# Nanobody variants against a Helicobacter dihydroneopterin aldolase/epimerase domain-containing protein

Target sequence: MPQSYEIVLENLSTQVIIGTLPSERERAQRVRIEAYICYERDGEAFLDYAQVRESIITHLQQARYYLLEEACDGVVAMLCARFPLITKLTLTLKKPDIFQDCCVGIRKSYP

Starting nanobody, numbered sequentially: EVQLVESGGGLVQAGGSLRLSCVASGITIINKILAWYRQPPGNERDWVATIYKGYTTYADSVKGRFTVSRDNAKNTLYLQMNSLEPEDTATYYCWDVLRRIWGQGTLVTVSS

A model of the two together, with the target as the first chain:
Amino acid sequence: MPQSYEIVLENLSTQVIIGTLPSERERAQRVRIEAYICYERDGEAFLDYAQVRESIITHLQQARYYLLEEACDGVVAMLCARFPLITKLTLTLKKPDIFQDCCVGIRKSYP
Amino acid sequence: EVQLVESGGGLVQAGGSLRLSCVASGITIINKILAWYRQPPGNERDWVATIYKGYTTYADSVKGRFTVSRDNAKNTLYLQMNSLEPEDTATYYCWDVLRRIWGQGTLVTVSS
């Protein structure tokens, strides 16, 4: 019988170009990433969390998104298309350094 | 019933171009996560390209040569393949990520 598992990625950080301000287009800023990725294992198939982690980082660094909403949409689309075992996921992208008194971000769930 | 039907495959000489089509029925393709995969002879299916809204992504091996697009009025996904190489020989499939539906595939053979 297939079994369901969830990859837990927490506290992942990378430097990316993201945002609409001129300074944001010129200089990378820290983005913090959380992802909870459900998959089903049937037989020997599995979801490689190292590949998932690398795919998220590489995609964000290459895409140079303007809005966090767009970045969430793009990462979710890439992950779900590239890794067919994924059945559900929740992705959170945060800009931790833009306010002194809070950390803001955008969360997207798939489906 | 959701169906995906690929077409446009064939024999082409190296350096040539082909455009593959994937016609969807039972859903509209707008706002769907759709992908192209290919299966070279004797190998596993490899991811080629993804489209979602205005966002496209490509495998490194095809970047700059292949372009995925869609025509919402015709409910059709396209893969434009330029500068084809013998290594691009494969059966090409479209994939509806949310519904987990594959098309039947279309064969592309690139001769040297």

Every structure and binding outcome here comes from computation, not measurement.

## Variant 1: I33->L

Does I33->L in CDR1 make predicted binding better or worse than in the starting design, the first template?

Result: Worse. I33 rests against target A77 and Y110, whereas the leucine variant has no reliable placement. The residues are equal in size, so isoleucine's branching may matter.

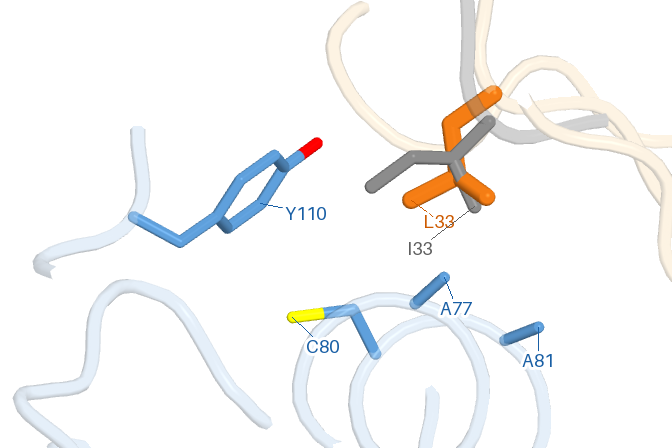
I33->L near target A77 and Y110, with the old side chain gray, the new one orange and target residues blue. Dashes in these pictures mark polar contacts in a single prediction; the discussion ignores those that don't recur across predictions.

## Variant 2: Y52->R

How does Y52->R in CDR2 affect predicted recognition of the target?

Result: Recognition suffers. Y52 lies against D73 and A77 on a target helix. Arginine could in principle pair with D73, but no convincing complex emerges, suggesting that the ring matters more.

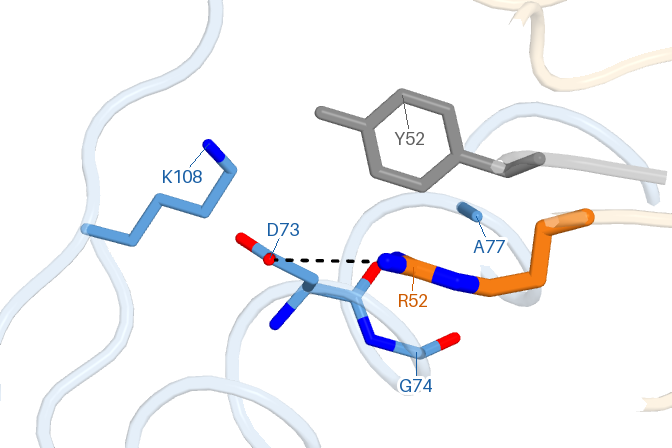
Y52->R near target D73, A77 and K108.

## Variant 3: L98->M

What does L98->M in CDR3 do to predicted binding?

Result: It impairs binding. L98 only grazes target Y110, yet the more flexible methionine leaves the binding mode uncertain. So light a contact does not explain the loss.

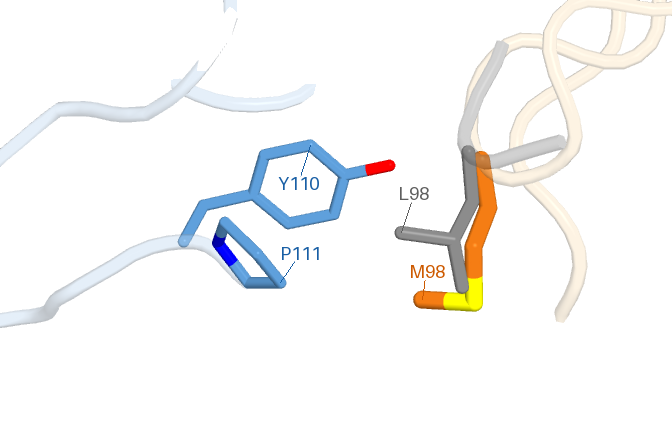
L98->M near target Y110 and P111.

## Variant 4: Y52->A

Is Y52->A in CDR2 expected to bind better or worse than the template?

Result: Worse. Alanine removes the ring that covers target D73 and A77, and the nanobody finds no dependable position. As with arginine, the missing aromatic surface is a plausible cause.

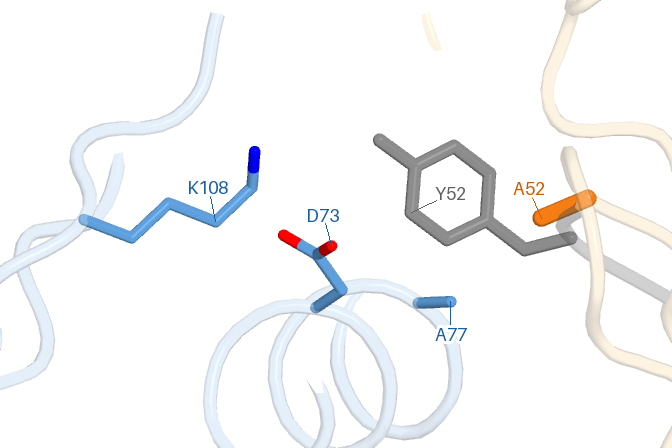
Y52->A near target D73, A77 and K108.

## Variant 5: R100->L

What effect does R100->L in CDR3 have on modelled recognition?

Result: Recognition suffers. R100 hydrogen bonds to the backbone of target loop residues P84 and I86. Leucine's side chain cannot do this, which may explain why the complex is poorly defined.

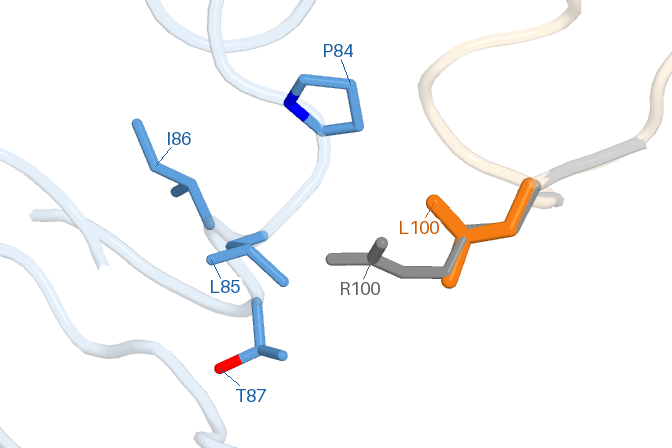
R100->L, overlaid on the template's pose, near target P84 and I86.

## Variant 6: K53->L

How does K53->L in CDR2 change computed binding?

Result: It impairs binding. K53 only brushes target D73, but the leucine variant cannot be placed reliably. A positive charge may suit this acidic neighbour even without close contact.

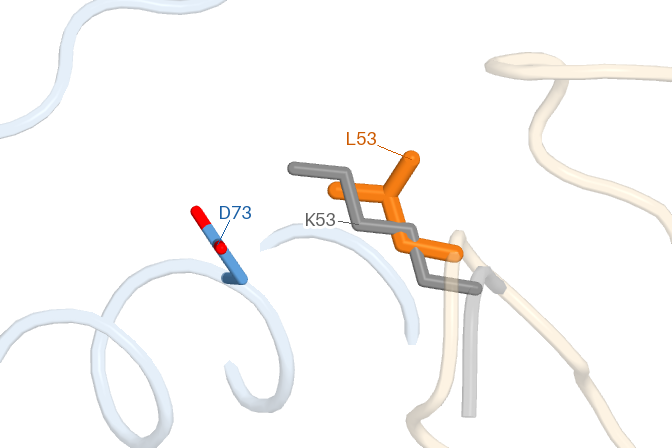
K53->L near target D73.

## Variant 7: Y55->S

Does Y55->S in CDR2 leave predicted binding better or worse?

Result: Far better, and this becomes the template. Tyrosine leans on target Y65 and E70, while serine hydrogen bonds to Y65. Binder T50 gains contact with target A77 and binder L98 with target P111, though binder Y37 loses its hydrogen bond to the target's R82 backbone. A small polar residue may let the nanobody settle more comfortably.

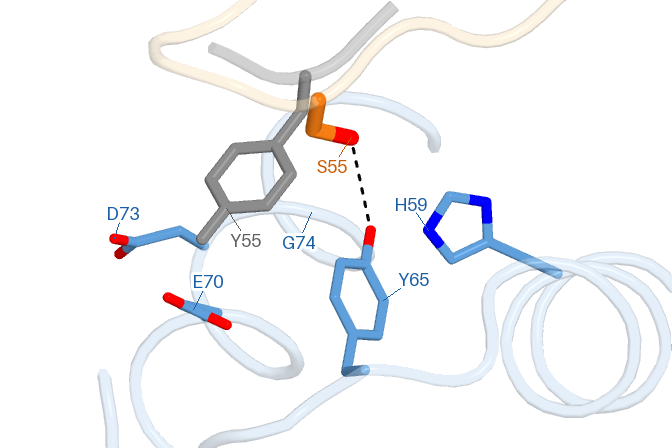
Y55->S near target Y65 and E70.

## Variant 8: I33->V

How does I33->V in CDR1 affect predicted recognition?

Result: Recognition suffers greatly. Valine keeps the branching but is a carbon shorter, and no trustworthy complex forms. Taken with leucine, this suggests that target A77 and Y110 call for both isoleucine's length and its shape.

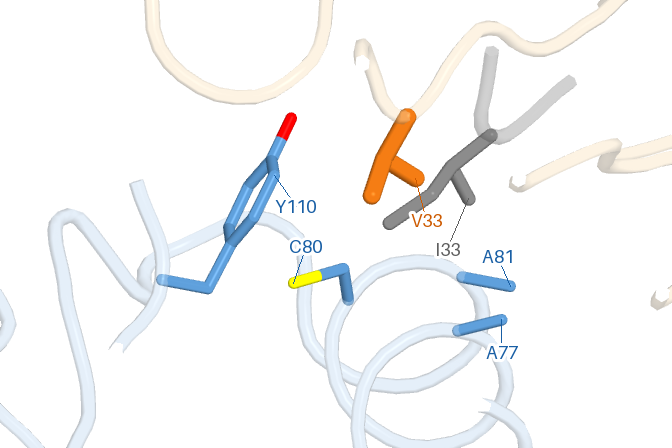
I33->V near target A77 and Y110.

## Variant 9: G54->R

What does G54->R in CDR2 do to modelled binding?

Result: It enhances binding, and R54 joins S55 in the template. Glycine has no lasting target contact, whereas arginine forms a salt bridge with target E70. Binder K53 also settles against target D73, so positive charge appears to complement this acidic stretch.

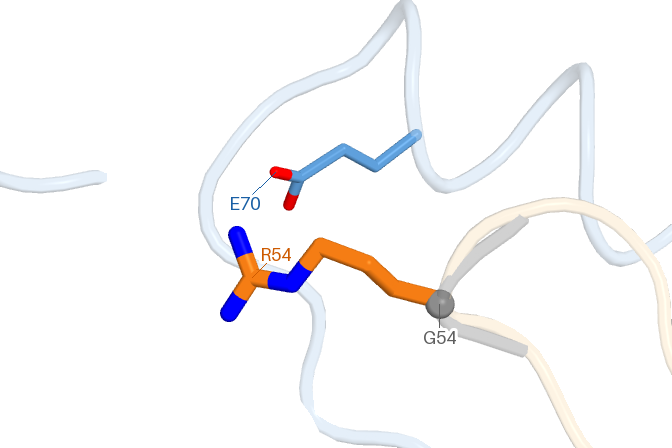
G54->R near target E70.

## Variant 10: S55->A

Is S55->A in CDR2 predicted to bind better or worse than the template?

Result: Far worse. Without the hydroxyl, the hydrogen bond to target Y65 disappears, and alanine just skims target D73 and G74. Binder I33 gains contacts, but binder W47, K53 and T57 lose theirs with target R82, D73 and M78, respectively. Small size alone seems insufficient.

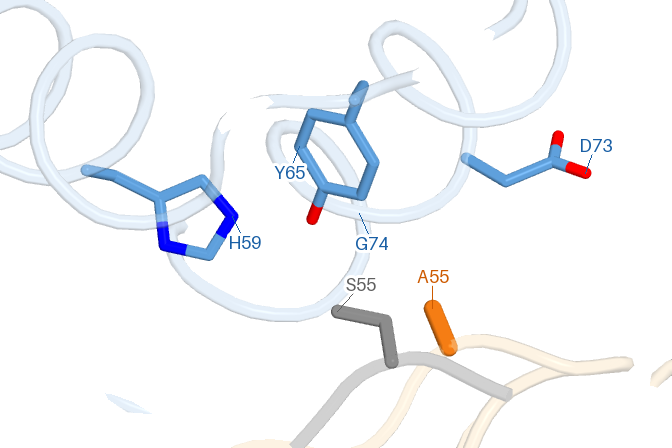
S55->A near target Y65, D73 and G74.

## Variant 11: T57->F

What effect does T57->F in CDR2 have on computed recognition?

Result: Recognition suffers badly. Threonine touches target H59 and M78, and phenylalanine reaches G74 and A77 as well. Binder I33 also gains contacts, but binder W47 parts from target R82, binder T50 from target A77, and binder K63 loses its hydrogen bond to target Q62. The bulky ring probably disturbs the surrounding fit.

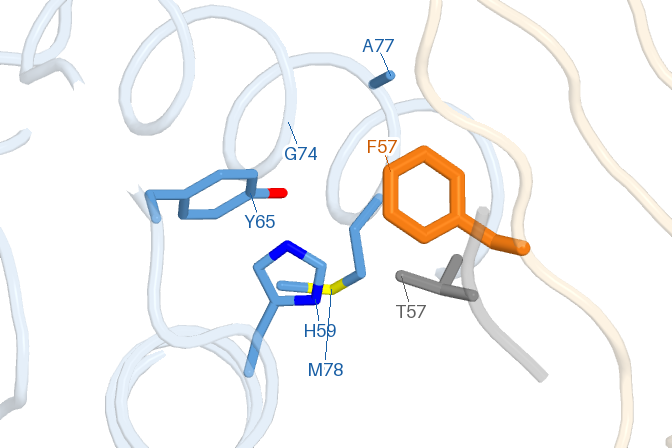
T57->F near target H59, G74, A77 and M78.

## Variant 12: R100->V

How does R100->V in CDR3 change predicted binding?

Result: It severely impairs binding, leaving no credible arrangement. Like leucine, valine cannot replace arginine's hydrogen bonds to the backbone of target P84 and I86. The position seems to need a long hydrogen bond donor.

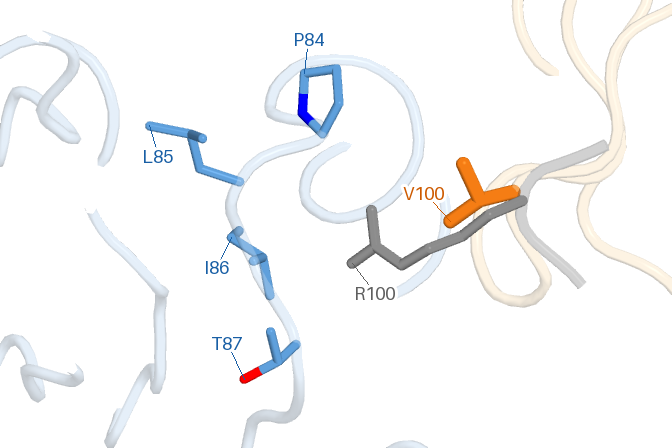
R100->V, overlaid on the template's pose, near target P84 and I86.

## Variant 13: T50->I

Does T50->I in CDR2 make expected binding better or worse?

Result: Far worse. Both residues contact target A77 and A81, but with isoleucine the nanobody shifts. Binder I33 gains target C80, while the salt bridges from binder K53 and R54 to target D73 and E70 break. The added bulk may push CDR2 out of register.

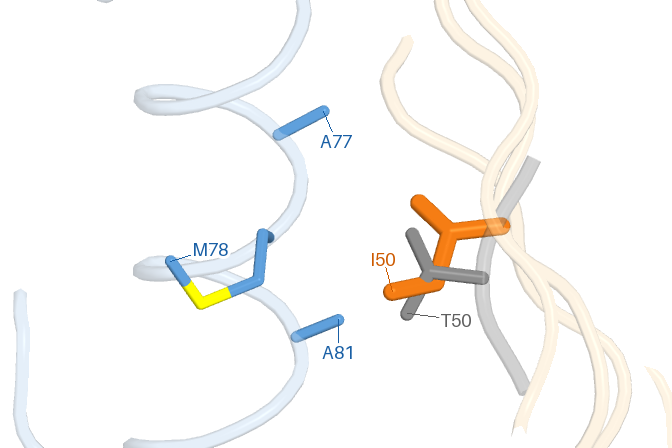
T50->I near target A77 and A81.

## Variant 14: V97->R

How does V97->R in CDR3 affect modelled recognition?

Result: Recognition suffers sharply. Valine nestles against target C80, A81 and Y110. Arginine hydrogen bonds to the backbone of target C80 and I86 but gives up A81. Binder W47 picks up that residue, while binder L98 loses target Y110. This largely nonpolar patch probably prefers a compact, uncharged side chain.

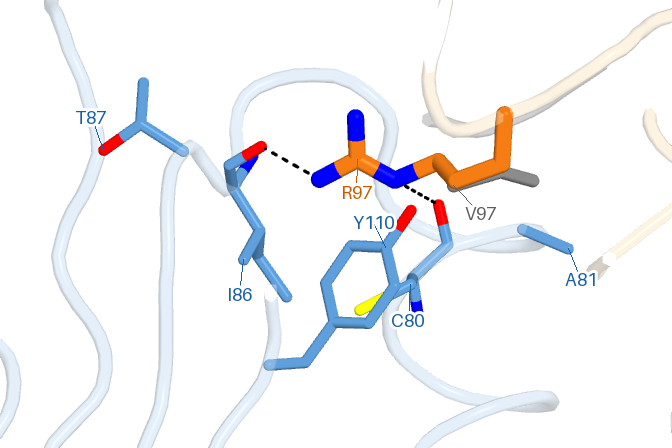
V97->R near target C80, A81, I86 and Y110.

## Variant 15: S55->N

What does S55->N in CDR2 do to computed binding?

Result: It greatly impairs binding. Asparagine keeps the hydrogen bond to target Y65 and adds contact with target G74. Binder I33 gains contacts, but binder T57 and K63 disengage from target M78 and Q62. Alongside tyrosine and alanine, this suggests that the position needs both a hydrogen bond and very little bulk.

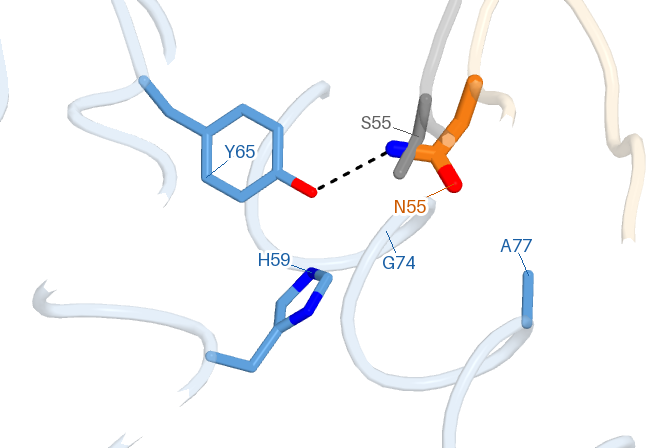
S55->N near target Y65 and G74.

## Variant 16: Y52->R

With S55 and R54 in the template, does Y52->R in CDR2 make predicted binding better or worse?

Result: Far worse. Y52 now hydrogen bonds to target K108 as well as covering target D73 and A77. Arginine again yields no well-defined complex, plausibly because it lacks the ring and brings positive charge near that lysine.

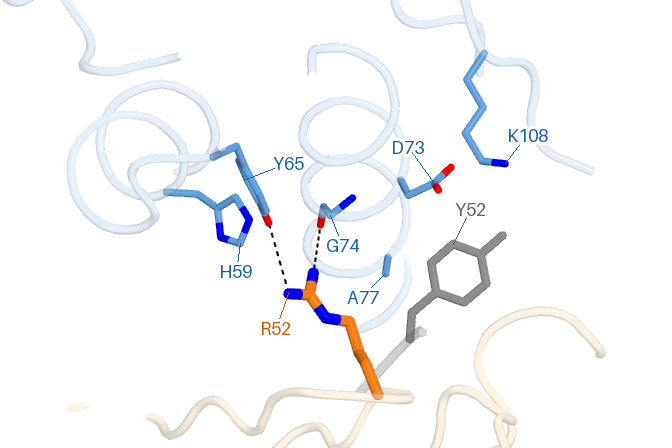
Y52->R near target D73, A77 and K108.

## Variant 17: T57->S

What effect does T57->S in CDR2 have on predicted recognition?

Result: Recognition improves, and the mutation is kept. Serine retains threonine's contact with target M78 but not with H59. Binder W47 now reaches M78 too, while binder Y52 loses its hydrogen bond to target K108. Given the phenylalanine result, less bulk here may allow a closer fit, though the contacts alone do not settle this.

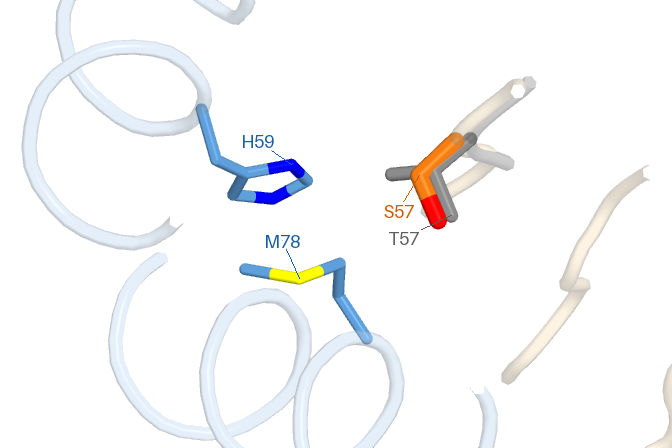
T57->S near target H59 and M78.

## The final design

The best design combines G54->R, Y55->S and T57->S. It has a confidently modelled interface and is predicted to bind far better than the starting nanobody.

Final sequence: EVQLVESGGGLVQAGGSLRLSCVASGITIINKILAWYRQPPGNERDWVATIYKRSTSYADSVKGRFTVSRDNAKNTLYLQMNSLEPEDTATYYCWDVLRRIWGQGTLVTVSS

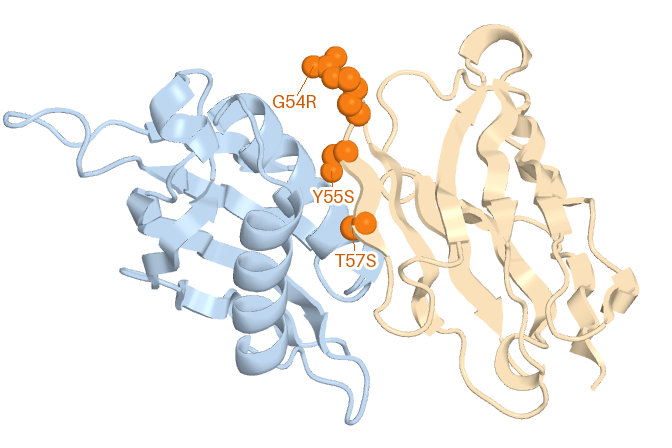
The final complex, with the target pale blue, the binder pale orange and side chains that differ from the start as orange spheres.

## What this target wants from a binder

Around target A77, C80, A81 and Y110, the predictions favor closely fitted side chains: isoleucine at binder position 33, threonine at 50, tyrosine at 52, valine at 97 and leucine at 98. Even conservative swaps at 33 and 98 fare poorly.

They favor positive charge at binder 53 and 54, facing target D73 and E70, and arginine at 100 for the backbone of target P84 and I86. Serine is preferred at binder 55, hydrogen bonding to target Y65, and at 57, beside target M78. Framework residues Y37, W47 and K63 also contact the target, but no variant tests them.

The predictions argue against extra bulk at binder 50, 55 and 57, losing the hydroxyl at 55 or the ring at 52, arginine at 97, and nonpolar replacements at 53 and 100. New contacts at the mutated position are no guarantee of better predicted binding when others are lost elsewhere.